Scientist: The site mixes greasy side chains with charged ones and exposed backbone, so a binder has to cover nonpolar surface without stranding polar groups away from water. It belongs to the UPF0102 protein P261_01676 from Eubacteriales, and the binder is a nanobody.

The target sequence: MDRRQLGACYEQAVAIYLSKIGYQILCMNYTCYFGEIDIIAKEGDELVFIEVKYRSSRSYGDPAEAVTKRKQQKIYLCANHYMKAHRLVDIPCRFDVVAVCKEQIRIIRNAFGGL

The starting nanobody: QVQLVESGGGLVQAGDSLRLSCAASGRNFDRYAMAWFRQAPGKEREFVAAINDRGDITYYADSVRGRFTISKDNAKNTVNLRMNSLKSEDTAIYYCAARDASRYTDFLSPSGYSYWGQGTQVTVSS

Predicted starting complex, target first:
Amino acid sequence: MDRRQLGACYEQAVAIYLSKIGYQILCMNYTCYFGEIDIIAKEGDELVFIEVKYRSSRSYGDPAEAVTKRKQQKIYLCANHYMKAHRLVDIPCRFDVVAVCKEQIRIIRNAFGGL
Amino acid sequence: QVQLVESGGGLVQAGDSLRLSCAASGRNFDRYAMAWFRQAPGKEREFVAAINDRGDITYYADSVRGRFTISKDNAKNTVNLRMNSLKSEDTAIYYCAARDASRYTDFLSPSGYSYWGQGTQVTVSS
């Protein structure tokens, strides 16, 4: 299984886990001209755009969970596209990062701010 | 509620630089994402640049990318637009705009912003 296939497997495992803890999964691998969002979900009344980060080791801390500024920009543009496509305006939203290390999943809620 | 006042506009020659400033009054400026829009005579108001609430992520219209720089100072409650290599096509009224960063919307459209300044004129002569 190559790295892309392994990443897809972890994204599915994350989606199952998030569903168990109360997230409603709306979309996987949402793609637009600007980029891709790994998971789009709802938690309570918030629309949540989720980036999944896989790590083979936990020896290096917070930088491994960070999403680059360029990736954040692409996520913003892609989230904007999703909102327009679904005619959603002025709704509560946030951006989460889910870090996966081996079999452990860590959710970082509100990991970065909106543009 | 936030009130926005632009300053720094004026008459300059092509190739010159200019710095626009937007002073915000009110509470919780650090919760607002900010943008600059401009409107040339006879045209619709168009997006120029945006910056997130934290001040670390920006986005630019293609027509200004590489020439303009948006920055946000949460301590001074200001947003700036440094405009380099100005062209006659940059002639417009420039507007500062704000929106609540926790409520996502179309940040490229004027309709995505709740608070607006009254504008500052920039005129670029050849």

How do the two meet?

Colleague: Every structure and binding outcome here is computed rather than measured. The nanobody's CDR2 lies against a target helix and the C-terminal tail, while CDR3 reaches the same helix and tail plus a loop leading into a strand. Numbering is sequential along each chain, with no antibody scheme. Each candidate is made from the best design so far, the reference, and compared with it.

Scientist: Rate F107L as a modification to the nanobody's binding.

Colleague: Harmful, the prediction says. Phe107 in CDR3 rests against the target's Leu77, Asn80 and Leu115. With leucine, no reliable bound arrangement emerges. Leucine is still nonpolar, so the ring's size or flat shape may be what matters.

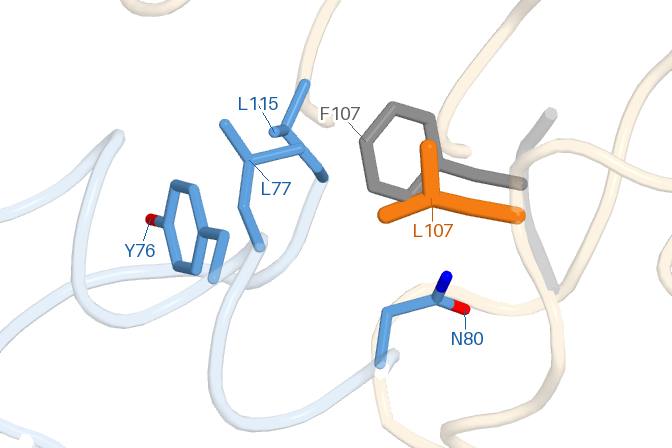
F107L beside target Tyr76, Leu77, Asn80 and Leu115, with the old side chain gray, the new one orange and target residues blue. The close-ups each come from a single predicted structure, whose polar contacts are dashed; the text follows the consensus of the predictions, so the two can differ.

Scientist: Does F107K give the target a stronger partner than the reference?

Colleague: No, a far weaker one is predicted, and its placement is uncertain. Lysine gives up the ring, as leucine does, and also brings a charge toward two target leucines. That plausibly accounts for the larger loss. Phe107 stays.

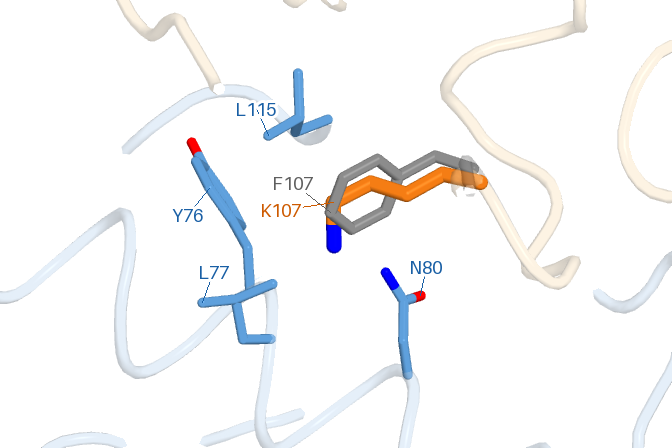
F107K with target Tyr76, Leu77, Asn80 and Leu115.

Scientist: Describe the binding consequence of N52Y.

Colleague: Decline, and a large one in the prediction. Asn52 in CDR2 sits against Leu115, the target's last residue. The tyrosine candidate has no dependable structure, so I can only infer that the ring is too bulky for that space.

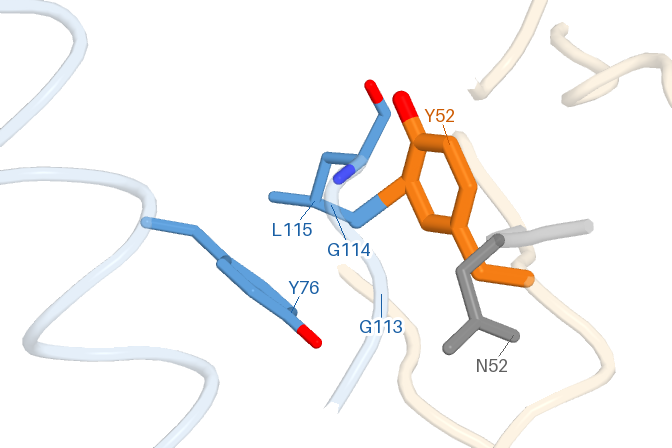
N52Y with target Tyr76, Gly113, Gly114 and Leu115.

Scientist: How do you rate R103Q?

Colleague: Harmful to predicted binding. Arg103 in CDR3 forms a salt bridge with the target's Asp90, hydrogen-bonds to that residue's backbone and lies against Pro92. Where glutamine would sit is unresolved. It can hydrogen-bond, but it is shorter and neutral, which suggests that charge or reach matters here.

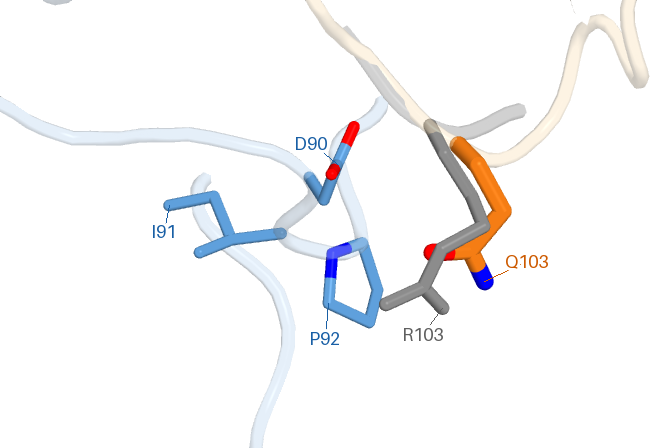
R103Q with target Asp90, Ile91 and Pro92.

Scientist: Is the Y104E candidate a stronger partner than the reference?

Colleague: No, it is computed to be weaker. Tyr104 in CDR3 contacts the target's Ala79, Asn80, Met83 and Cys93, with a backbone hydrogen bond to Ile91. Glutamate loses Ala79 and Asn80, keeps the rest and adds a backbone bond to target Asp90. Putting a carboxylate in largely nonpolar surroundings probably costs more than that bond returns.

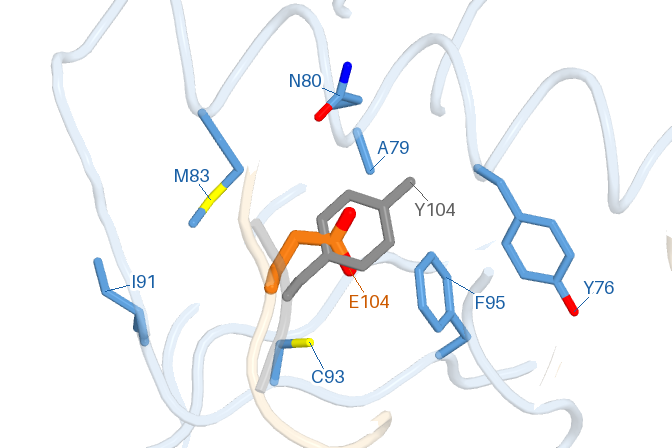
Y104E with target residues including Ala79, Asn80, Met83, Ile91 and Cys93.

Scientist: What effect does Y104H have on binding?

Colleague: None to speak of, as modelled. Histidine loses the target's Ala79 but keeps the other contacts, adding a hydrogen bond to Asn80 and a backbone bond to Asp90. The nanobody's Thr105 also meets that aspartate. The gains may simply offset the smaller ring, and the reference is unchanged.

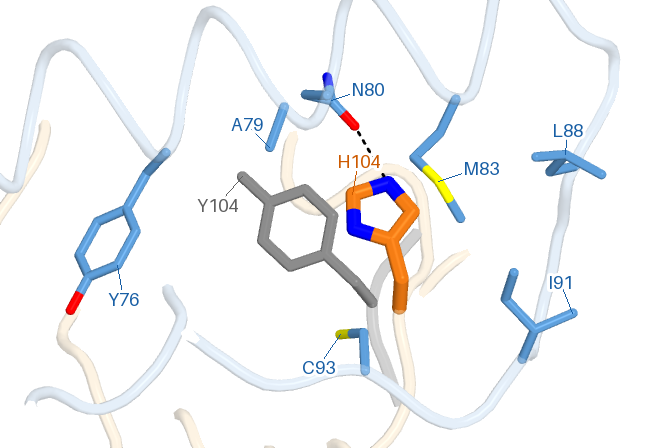
Y104H with target residues including Ala79, Asn80, Met83, Ile91 and Cys93.

Scientist: Rate D106S for its effect on binding.

Colleague: Most likely harmful, going by the prediction. Asp106 in CDR3 hydrogen-bonds to Asn80 and forms a salt bridge with Lys84, both on the target helix. The serine candidate cannot be placed with confidence. A short, neutral hydroxyl cannot replace a charge pair, which may explain the loss.

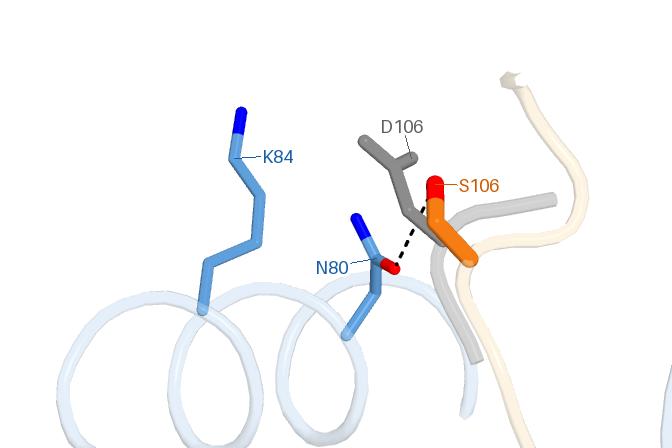
D106S with target Asn80 and Lys84.

Scientist: Does Y104L give the target a stronger partner?

Colleague: Yes, a far stronger one is predicted. Leucine gives up the target's Ala79 and Asn80, keeps Met83 and Cys93, and now nestles against Phe49 and Ile91. A branched hydrocarbon seems to fit this pocket better than a polar ring or a charge.

The backbone bond to target Asp90 appears again, as does the contact from the nanobody's Thr105, but histidine has both without a net gain. The nanobody's Asp106 also picks up target Met83. This candidate becomes the reference.

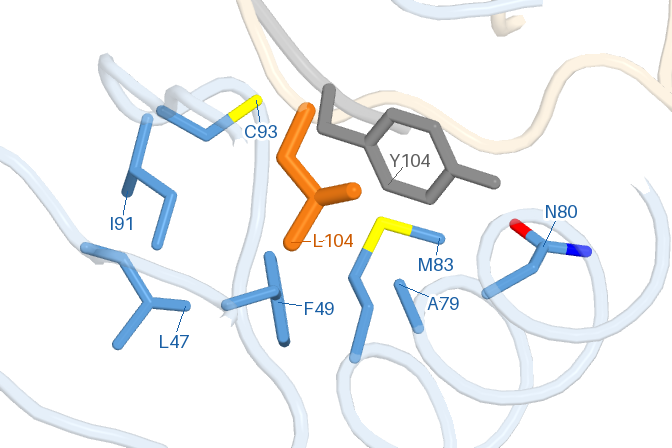
Y104L with target residues including Phe49, Met83, Ile91 and Cys93.

Scientist: Give me a verdict on the consequence of A101G.

Colleague: Decline, computed to be steep. Ala101 in CDR3 only grazes the target's Gly114, and so does glycine. Elsewhere, the nanobody's Ile57 loses target Lys69 and Tyr76, and its Leu104 no longer presses on target Ile91, while its Arg99, Leu104 and Phe107 gain contacts with Tyr76. The local contact doesn't explain the drop, though glycine may make the loop too flexible.

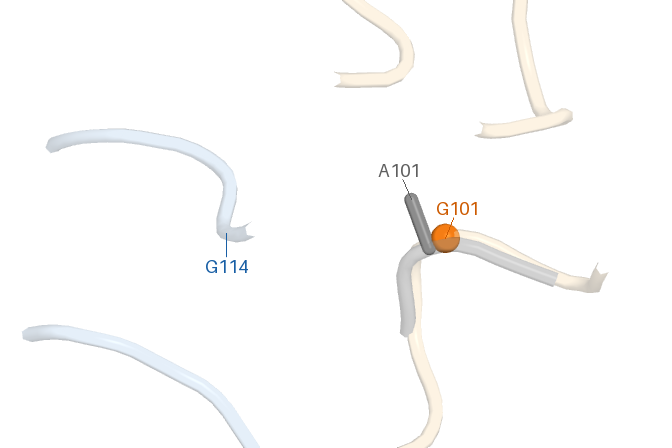
A101G with target Gly114.

Scientist: How does R54Y rate?

Colleague: Harmful, by the prediction. In the reference, Arg54 of CDR2 hydrogen-bonds to the backbone of the target's Ala111 and leans on Phe112. Tyrosine does neither and merely brushes Gly113. Contacts also shift around target Tyr76, and the nanobody's Asp106 loses target Met83. A long, flexible hydrogen-bond donor probably follows the tail better than a rigid ring can.

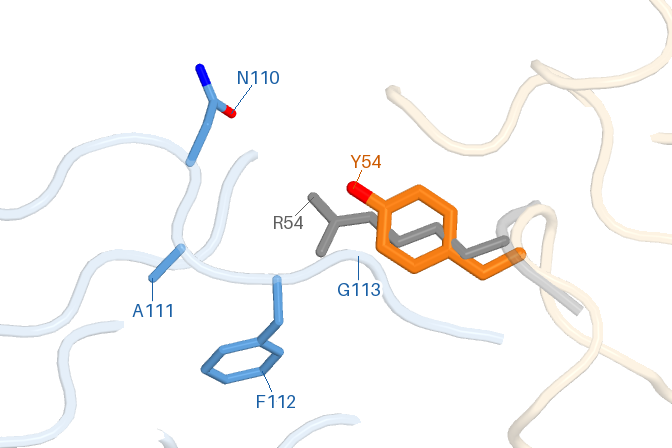
R54Y with target Asn110, Ala111, Phe112 and Gly113.

Scientist: Can you check whether I57F makes a stronger partner than the reference?

Colleague: Yes, a much stronger one, as modelled. Ile57 in CDR2 touches the target's Lys69, Gln73, Tyr76 and Leu115. Phenylalanine keeps them and adds Gln72, so its broad face presumably covers the helix better.

Its neighbours may contribute too: the nanobody's Ala50 meets target Leu115, its Asn52 hydrogen-bonds to Tyr76, and its Asp53 contacts Gly113, although its Thr58 loses a backbone hydrogen bond to Gln73. The reference now carries I57F and Y104L.

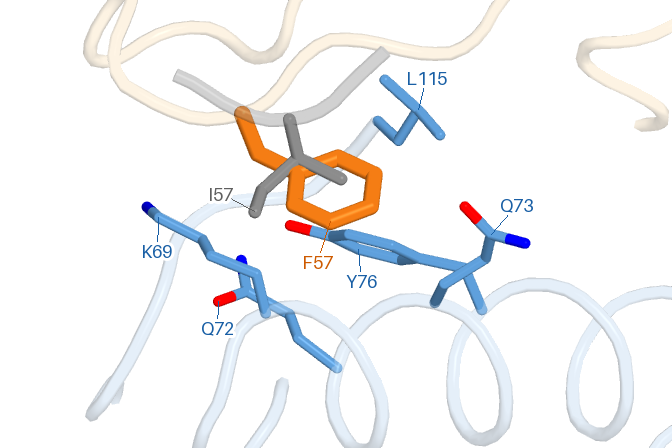
I57F with target Lys69, Gln72, Gln73, Tyr76 and Leu115.

Scientist: Sum up D53K.

Colleague: Decline, a large one in predicted binding. Asp53 in CDR2 lies against the target's Gly113 and pairs backbone to backbone with Gly114. Lysine could in principle keep that bond, yet no trustworthy complex emerges. Its length or reversed charge may disturb the loop's close approach to the tail.

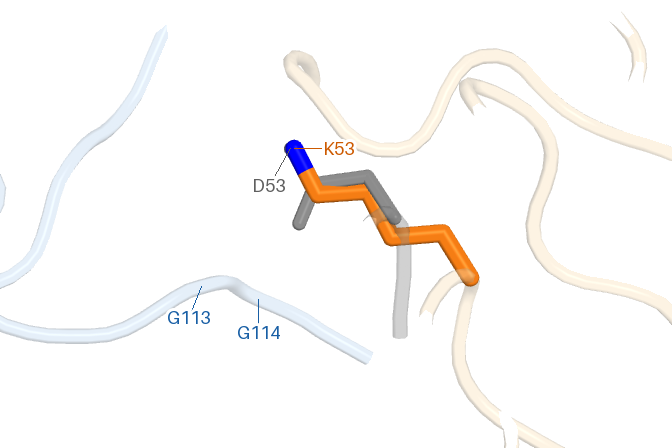
D53K with target Gly113 and Gly114.

Scientist: Rate Y59D as a change to binding.

Colleague: It is expected to be harmful. Tyr59 in CDR2 covers the target's Gln73 and Leu77. Aspartate hydrogen-bonds to Gln73 but loses the packing against both. The new bond apparently cannot make up for the surface that the ring covers.

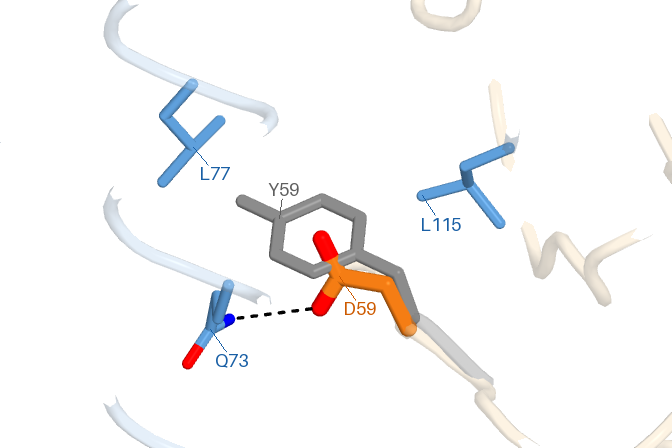
Y59D with target Gln73, Leu77 and Leu115.

Scientist: Does the target get a stronger partner with A50E?

Colleague: No, a much weaker one is predicted. Ala50 in CDR2 sets its methyl group against the target's Leu115. With glutamate the binding geometry is uncertain. A larger, charged side chain probably crowds that leucine and is poorly solvated beside it.

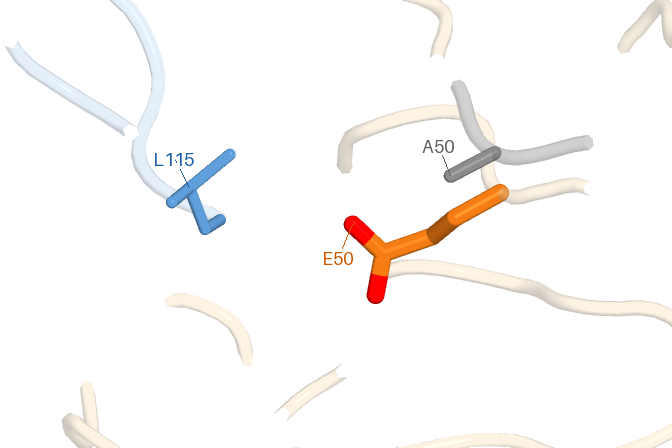
A50E with target Leu115.

Scientist: What is the binding consequence of T58S?

Colleague: None, or nearly so, in the prediction. Thr58 in CDR2 has no lasting contact with the target in this reference, and neither does serine. Removing a methyl group there seems to matter little. The reference keeps threonine.

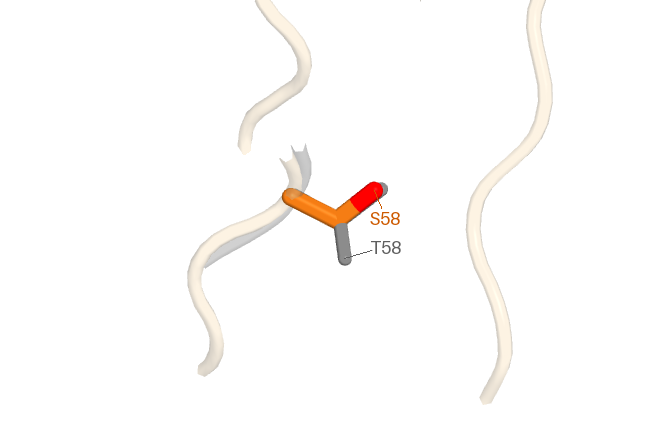
T58S, with no target residue close enough to be drawn.

Scientist: And how do you rate F57E?

Colleague: Harmful, as computed. Glutamate still lies along the target's Lys69, Gln72, Gln73 and Tyr76. It hydrogen-bonds to Gln73, as does the backbone of the nanobody's Thr58 once more. But it loses target Leu115, which both isoleucine and phenylalanine reach. Nonpolar coverage appears to be worth more here than extra hydrogen bonds, and Phe57 stays.

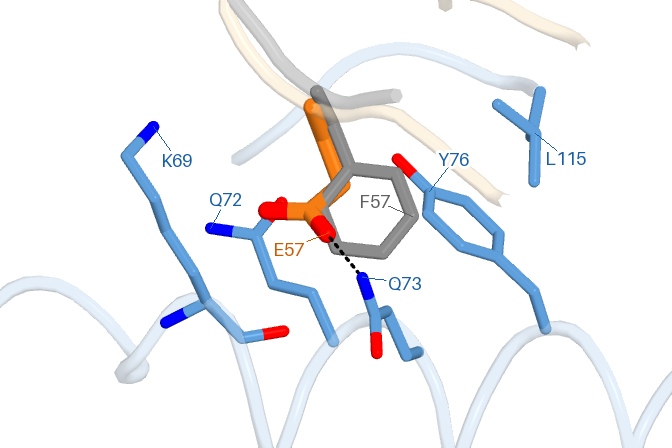
F57E with target Lys69, Gln72, Gln73, Tyr76 and Leu115.

Scientist: Which design is best overall?

Colleague: The one carrying Y104L and I57F, which is predicted to bind far better than the start and has a confidently modelled interface.

Its sequence: QVQLVESGGGLVQAGDSLRLSCAASGRNFDRYAMAWFRQAPGKEREFVAAINDRGDFTYYADSVRGRFTISKDNAKNTVNLRMNSLKSEDTAIYYCAARDASRLTDFLSPSGYSYWGQGTQVTVSS

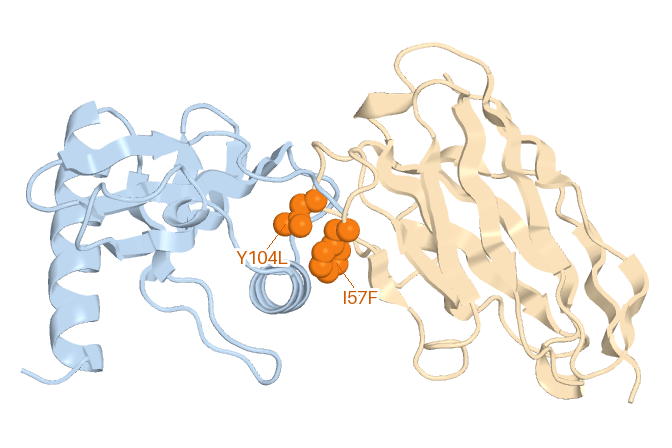
The whole final complex, with the target pale blue, the nanobody pale orange, and the Phe57 and Leu104 side chains as orange spheres.

Scientist: So what does this target want from a binder?

Colleague: The predictions favor well-fitted nonpolar side chains at the heart of the interface. That means leucine at nanobody position 104, against the target's Phe49, Met83, Ile91 and Cys93, and aromatic rings at 57, 59 and 107 along the target helix. Around these, they favor complementary charges, with Arg103 facing target Asp90 and Asp106 facing target Lys84.

Along the target's tail, they favor keeping the nanobody's compact Ala50, Asn52 and Asp53, with Arg54 reaching the tail's backbone. Position 58 tolerates serine. They disfavor bulk at 52, lysine at 53, glycine at 101, and charge at 50, 57, 59, 104 or 107, even where the charged residue gains a hydrogen bond.